User: What surface does this antibody Fv cover on its target, an SH3 domain-containing protein from Sphingomonadales?

Target: MTAPPQSFMLCGPTAKKAHATLPARGDLAHIGLAGIIFAPYYAIPMPHRARKGSTISVAADPEAAACGQLAASDVFDVLDIAGDWAWGGTPCGQTGYVPAALLEPLS

Starting design: VH: DVQLQESGPSLVKPSQTLSLTCSVTGDSISTGRWSWIRKFPGNRLEYMGYVDLYDYTFYNPSLKSRISITRDTSKNQYYLDLNSVTTEDTATYYCANQQKNYWGQGTLVTVSA VL: DIVLTQSPATLSVTPGNSVSLSCRASQSIGNFLHWYQQKSHESPRLLIKAASTRISGIPSRFSGSGSGTDFTLSINSVETEDFGMYFCQQIFDLNRTFGGGTKLEIK

Predicted starting complex, target first:
């Protein structure tokens, strides 16, 4: 009934930009979640583009488990940059850490 | 204790497919990233690629369509197939999981007519 | 491709002296670099992850520093067990390339 999942970012067919799929972690959430969930801080997403393929990781550790993938040229919405890591999500709801230097701001 | 053990032929003829097995004991391959790495004569290391818990793969572009990495979770094994080998593929082949810092002891494969 | 250039190719040292091994990346890779030791007939042994984080069980005489393109592995007061090959590996992108290695040998 739905077509096979095909997307520019290899997202599933039910991927959505609803509030439930916006990035959140214990200390920081997407600004769209303000008033919906409690977080110590909220951030406005800053769109970036991956220069190379990368794993999206569950933690800021190069050997952490993968929770997604980025291809070269994929969009990653950055909510935090700390040291060598960016945290954020893809438009279709994959959330995690990516090497910050791998990303370039969209202009 | 976790052990990774490479097995397969030690001699392969040019143009054939090199096929290796990594047998894992003491942990499950159903999660994580499971890699192949090789060491050429002259001590140069090359990352070949991996297969992960979703059967997603990455392959070194230098190996392109010649390489295939697969797994069989029921046997707790993962595999390397390298097609159309030449003498330049002579190397010690390691299986590894860098997330958990597991390494096999390596197996020397010689490609020779 | 990210190229890692290690220098020197060979380093002769008297036990008790200190040494520094260089790894230079062809592009910025943040702190996404591992250091390995490999002795004859052994598998690679991870010493330092993420440029500067020493692995549990690695002696404190080993330390890593640097970020971006220039990285250093330092060994203070080299012991006879330290002789062998040392490799850097970039883990910035999915193609986790290695440097050419430095051989540490007794003077």
């Amino acid at each position: 009934m739905t077509a096979p999942p095909q997307s520019f970012m290899l997202c599933g067919p039910t991927a959505k930009k609803a509030h439930a799929t916006l990035p959140a972690r214990g200390d920081l959430a997407h600004i769209g979640l303000a008033g919906i969930i409690f977080a110590p801080y909220y951030a406005i997403p800053m769109p970036h583009r991956a220069r190379k393929g990368s794993t999206i990781s569950v933690a800021a550790d190069p050997e952490a488990a993968a929770c997604g993938q980025l291809a070269a040229s994929d969009v990653f919405d950055v909510l935090d940059i700390a040291g060598d890591w960016a945290w954020g999500g893809t438009p279709c709801g994959q959330t995690g850490y990516v090497p910050a230097a791998l990303l370039e701001p969209l202009s | 204790d976790v052990q990774l053990q490479e097995s397969g032929p030690s001699l392969v003829k040019p143009s054939q497919t090199l096929s290796l097995t990594c047998s894992v004991t003491g942990d499950s391959i159903s999660t994580g990233r499971w890699s192949w790495i090789r060491k050429f004569p002259g001590n140069r290391l090359e990352y070949m690629g991996y297969v992960d818990l979703y059967d997603y793969t990455f392959y070194n572009p230098s190996l392109k369509s010649r390489i295939s990495i697969t797994r069989d979770t029921s046997k707790n094994q993962y595999y390397l197939d390298l097609n159309s080998v030449t003498t330049e593929d002579t190397a010690t082949y390691y299986c590894a999981n860098q997330q958990k810092n597991y390494w096999g002891q390596g197996t020397l494969v010689t490609v020779s007519a | 491709d990210i190229v890692l250039t290690q220098s020197p190719a060979t380093l002769s040292v008297t036990p008790g002296n200190s040494v520094s091994l260089s790894c230079r990346a062809s592009q910025s890779i943040g702190n996404f670099l591992h250091w390995y030791q490999q002795k004859s007939h052994e598998s690679p042994r991870l010493l330092i992850k993420a440029a500067s984080t020493r692995i549990s069980g690695i002696p404190s005489r080993f330390s890593g520093s640097g970020s971006g393109t220039d990285f250093t592995l330092s060994i203070n007061s080299v012991e006879t067990e330290d002789f062998g090959m040392y490799f850097c590996q970039q883990i910035f992108d999915l193609n986790r390339t290695f440097g050419g290695g430095t051989k540490l040998e007794i003077k």

Expert: It covers a loop carrying Asp61, Pro62 and Glu63, along with Lys52 to Ser54, Gln69, Asp84, Trp85, Pro99 and the helical residues Ala101 and Leu102. Antibody residues are marked VH or VL and numbered sequentially along each chain; unmarked residues are the target's. All structures and outcomes here are computed, not measured. Each variant is compared with the template, the best design so far.

User: What happens on changing VL isoleucine 91 to methionine and VL phenylalanine 92 to valine?

Expert: The variant ranks lower. In the template, these CDR-L3 residues rest against Pro62 and against Pro99, Ala101 and Leu102, respectively. The variant has no reliable placement. Methionine may be too long or valine too short, but their effects cannot be separated.

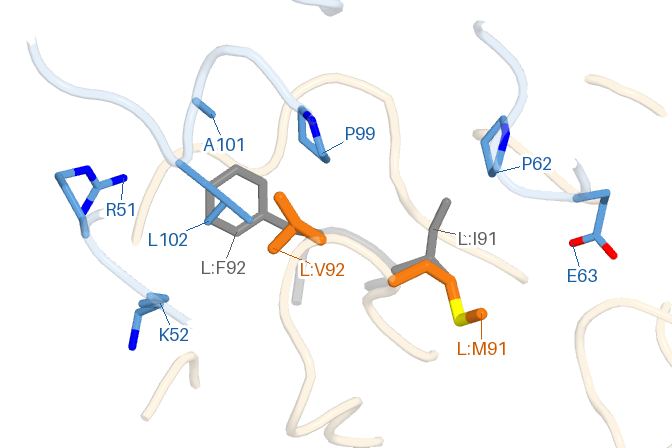
VL isoleucine 91 to methionine and phenylalanine 92 to valine near Pro62, Pro99, Ala101 and Leu102, with old side chains gray, new ones orange and target residues blue. Here and below, any dashes link polar atoms that lie close in one sampled model; the text goes by what most predictions agree on, which may be fewer bonds.

User: And VH tyrosine 56 to asparagine?

Expert: The ranking is essentially unchanged, so the template stays. The CDR-H2 tyrosine lies against Gln69, which asparagine only grazes. That packing seems to contribute little.

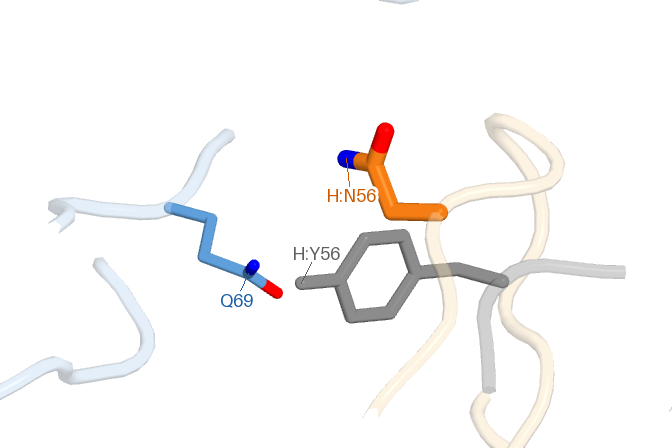
VH tyrosine 56 to asparagine beside Gln69.

User: What about VH glutamine 99 to leucine with VL aspartate 93 to glutamine?

Expert: The calculation strongly disfavors the pair. VH Gln99, in CDR-H3, contacts Glu63 and hydrogen-bonds to the Ala64 backbone, while VL Asp93 forms a salt bridge with Lys52. Leucine's side chain cannot hydrogen-bond and glutamine has no charge. Either could matter, and the variant's position on the target is uncertain.

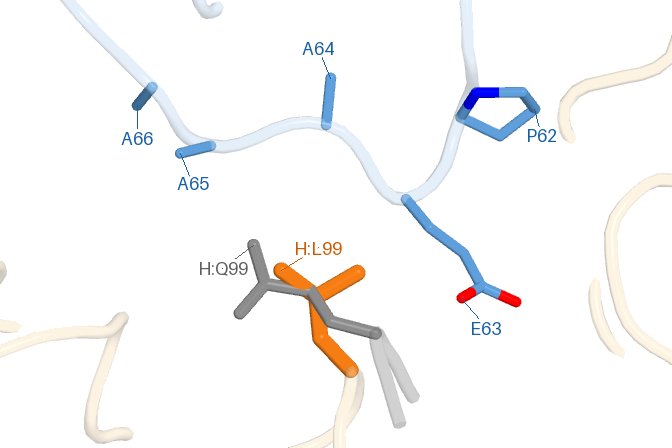
VH glutamine 99 to leucine near Glu63 and Ala64.

User: How does VL leucine 94 to threonine fare?

Expert: It ranks much lower. The CDR-L3 leucine lies over Gly53 and Ser54, and with threonine no dependable complex emerges. A shorter, more polar side chain probably covers that flat stretch poorly.

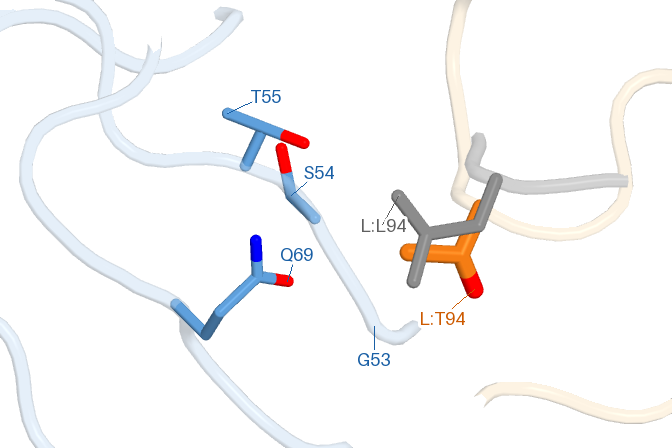
VL leucine 94 to threonine beside Gly53 and Ser54.

User: What about VH aspartate 52 to leucine with VL asparagine 31 to glutamine?

Expert: This variant comes out ahead in the prediction and becomes the template. The CDR-H2 aspartate has no stable contact, whereas leucine settles against Ala66. In CDR-L1, asparagine hydrogen-bonds to Asp84, which glutamine hardly reaches here.

Elsewhere, VH Arg33 gains a hydrogen bond to Thr55, the VH Thr57 backbone gains one to Gln69, and VH Tyr56 meets Gly68. VL Phe92 loses Pro99, and VL Arg96 loses its bond to the Pro62 backbone. Nonpolar packing on Ala66 plausibly helps, though neither change is tested alone.

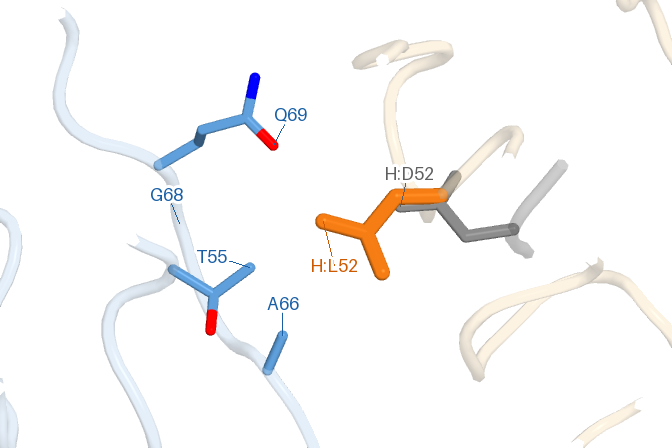
VH aspartate 52 to leucine near Ala66, Gly68 and Gln69.

User: And VH threonine 57 to glycine?

Expert: The change is computed to be unfavorable. The backbone keeps its hydrogen bond to Gln69 and adds one to the Phe8 backbone, so the contacts do not explain the drop. Glycine may make CDR-H2 too flexible.

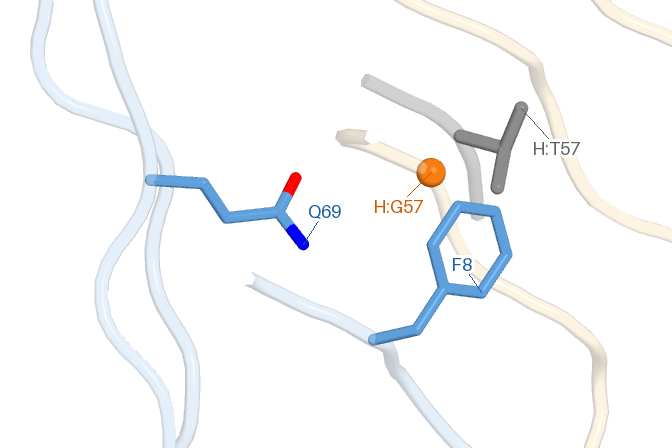
VH threonine 57 to glycine with Phe8 and Gln69.

User: What comes of VH leucine 52 to lysine plus VH tyrosine 54 to tryptophan?

Expert: The pair falls far behind in the prediction. In the template, leucine touches Ala66 and tyrosine touches Thr14; the variant cannot be placed with confidence. A charge beside Ala66 or a bulkier ring at Thr14 could be responsible.

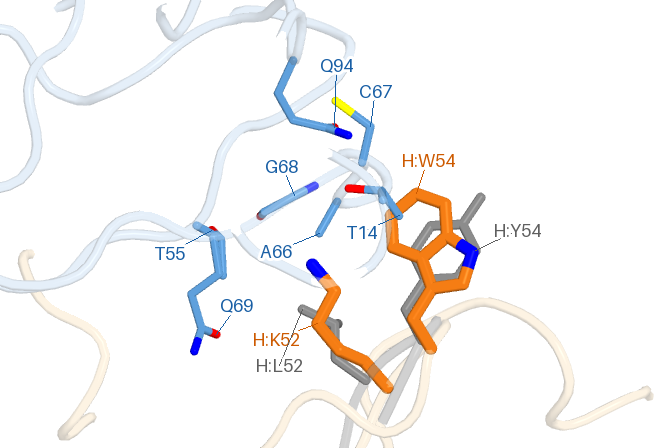
VH leucine 52 to lysine and tyrosine 54 to tryptophan, overlaid near Ala66 and Thr14.

User: What about VL phenylalanine 92 to leucine?

Expert: The calculation favors it, and it is carried forward. Phenylalanine in this template reaches Ala101 and Leu102, while leucine also reaches Pro99. The flexible aliphatic side chain seems to fit this nonpolar patch better, even though hydrogen bonds from VH Arg33 to Thr55 and VL Gln27 to Lys52 disappear.

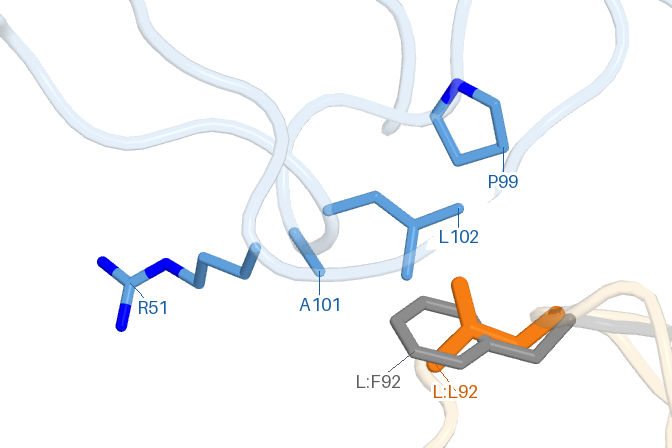
VL phenylalanine 92 to leucine against Pro99, Ala101 and Leu102.

User: And VL aspartate 93 to tyrosine?

Expert: It ranks about level, and the template keeps aspartate. Tyrosine gives up the Lys52 salt bridge but lies against Lys52 and Leu102 and hydrogen-bonds to Arg51. VL Gln31 also loses a backbone bond to Asp84 that is present in this template. The gains and losses appear to cancel.

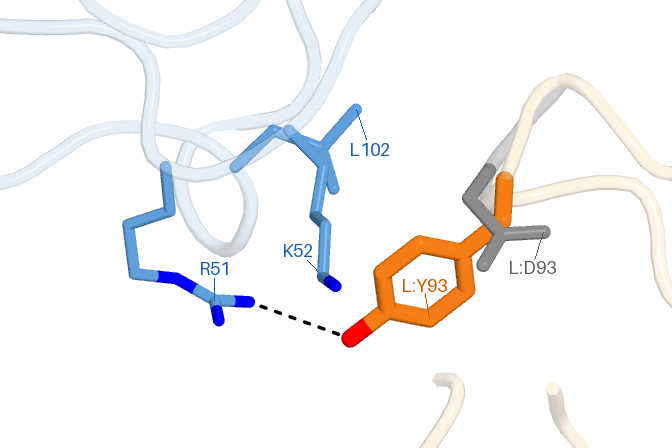
VL aspartate 93 to tyrosine among Arg51, Lys52 and Leu102.

User: How about VH threonine 57 to arginine with VL leucine 92 to asparagine?

Expert: Together they are computed to be highly unfavorable. The template's threonine bonds to Gln69 through its backbone, and its leucine covers the Pro99 patch. No trustworthy arrangement is found for the variant. A polar amide probably suits that patch poorly, but the long, charged arginine may also contribute.

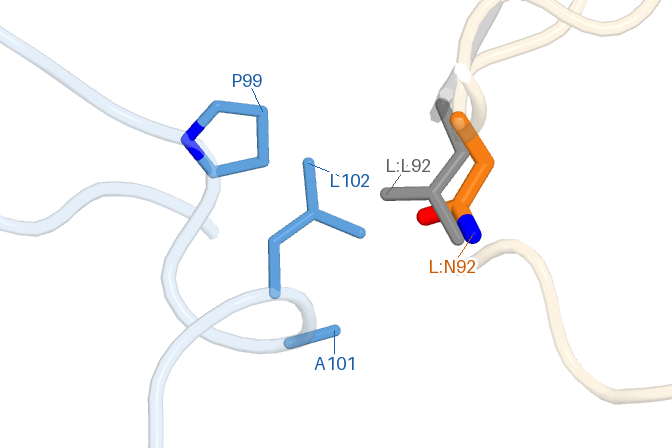
VL leucine 92 to asparagine, overlaid near Pro99, Ala101 and Leu102.

User: What does VL arginine 96 to serine do?

Expert: It ranks far lower. The CDR-L3 arginine forms a salt bridge with Glu63, whereas the short, neutral serine makes no lasting contact and the antibody shifts. That charge pair likely helps hold it in position.

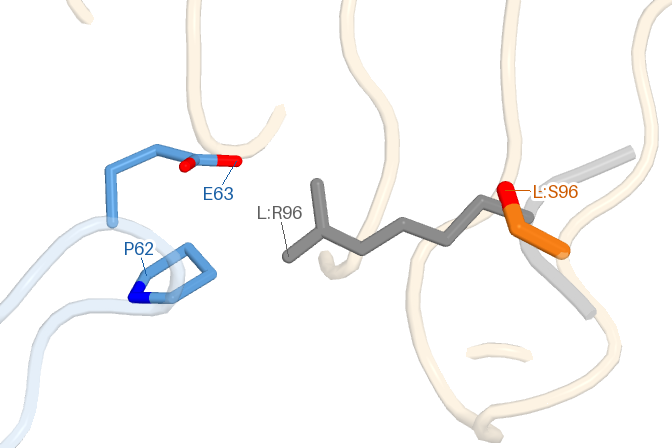
VL arginine 96 to serine near Pro62 and Glu63.

User: And VL aspartate 93 to arginine?

Expert: This is heavily disfavored by the calculation. Aspartate pairs with Lys52, and with arginine the binding geometry is unresolved. Since neutral tyrosine is tolerated, repulsion from Lys52 and nearby Arg51 is a likelier cause than the missing salt bridge alone.

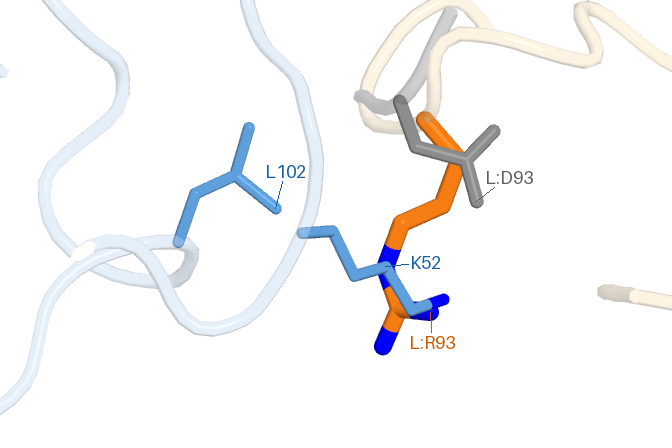
VL aspartate 93 to arginine, overlaid near Lys52 and Leu102.

User: What about VL isoleucine 91 to valine?

Expert: The variant ranks higher and becomes the template. Valine keeps the contact with Pro62, and VL His34 now rests on that proline too. Removing one carbon may let the target's loop sit more snugly.

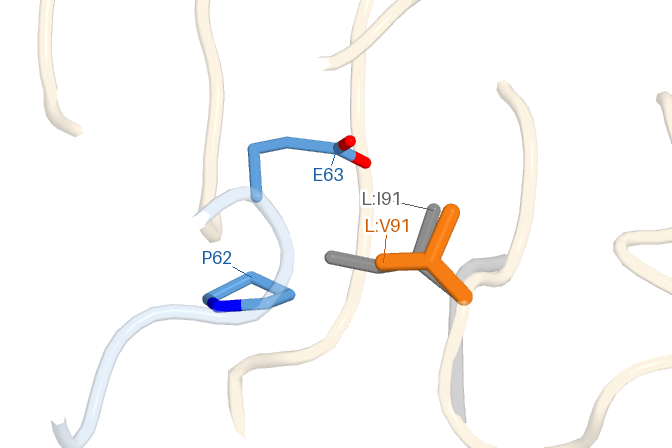
VL isoleucine 91 to valine beside Pro62 and Glu63.

User: And VH tyrosine 56 to valine with VL glutamine 31 to serine?

Expert: The prediction puts them roughly even with the template, which is kept. Tyrosine's packing on Gly68 and Gln69 and its hydrogen bond to Gln94 give way to valine against Phe8. VH Leu52, Leu53 and Tyr54 also meet Phe8, while the Ala66 contact and the VH Thr57 bond to Gln69 vanish. Serine keeps the backbone bond to Asp84 and adds a side-chain bond. CDR-H2 appears to trade one surface for another.

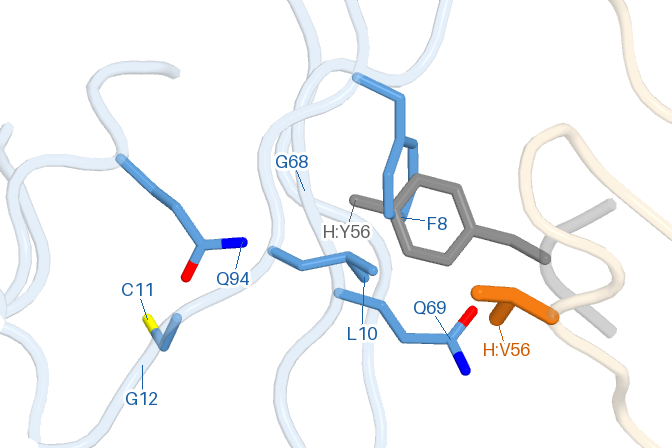
VH tyrosine 56 to valine with Phe8, Gly68, Gln69 and Gln94.

User: What happens with VL arginine 96 to isoleucine?

Expert: It comes out far behind in the prediction. The Glu63 salt bridge is lost, and the antibody adopts a different orientation in which isoleucine merely brushes Ala72. Nonpolar bulk, like serine, seems no substitute for the positive charge.

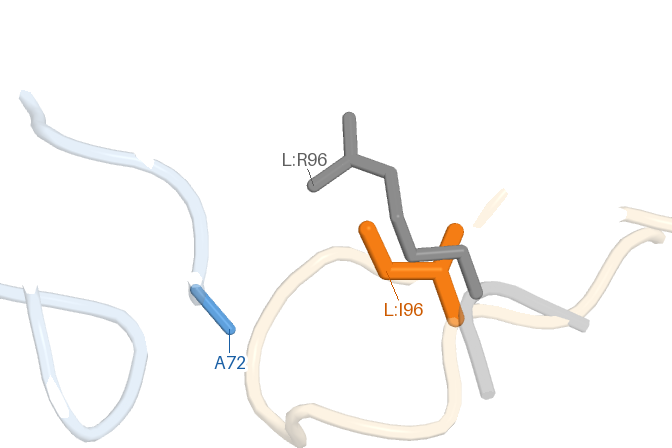
VL arginine 96 to isoleucine, overlaid near Ala72.

User: Which design is best overall?

Expert: The one combining VH aspartate 52 to leucine with VL asparagine 31 to glutamine, isoleucine 91 to valine and phenylalanine 92 to leucine. It ranks far above the start, with a confidently predicted interface.

Its sequence: VH: DVQLQESGPSLVKPSQTLSLTCSVTGDSISTGRWSWIRKFPGNRLEYMGYVLLYDYTFYNPSLKSRISITRDTSKNQYYLDLNSVTTEDTATYYCANQQKNYWGQGTLVTVSA VL: DIVLTQSPATLSVTPGNSVSLSCRASQSIGQFLHWYQQKSHESPRLLIKAASTRISGIPSRFSGSGSGTDFTLSINSVETEDFGMYFCQQVLDLNRTFGGGTKLEIK

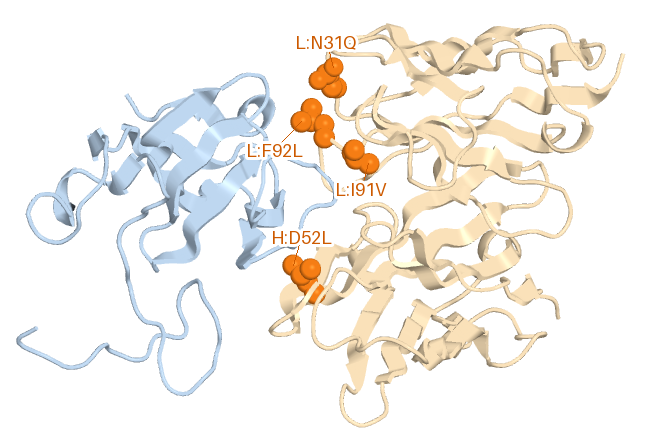
The whole final complex, with the target pale blue, the antibody pale orange and side chains differing from the start as orange spheres.

User: So what does this target want from a binder?

Expert: The predictions favor charged and polar partners around Glu63, above all VL Arg96, joined by VH Arg33, VH Gln99 and VL His34. VL Lys49 pairs with Asp61, and VL Phe32 spans Pro62, Asp84, Trp85 and Pro99, though neither is varied.

They also favor well-sized aliphatic side chains: VL Val91 on Pro62, VL Leu92 on Pro99, Ala101 and Leu102, VL Leu94 over Gly53 and Ser54, and probably VH Leu52 on Ala66. VH position 56 is tolerant, and VL position 93 accepts aspartate or tyrosine.

They argue against removing the charge at VL 96, placing a positive charge at VL 93 facing Lys52, or using threonine at VL 94 or glycine at VH 57.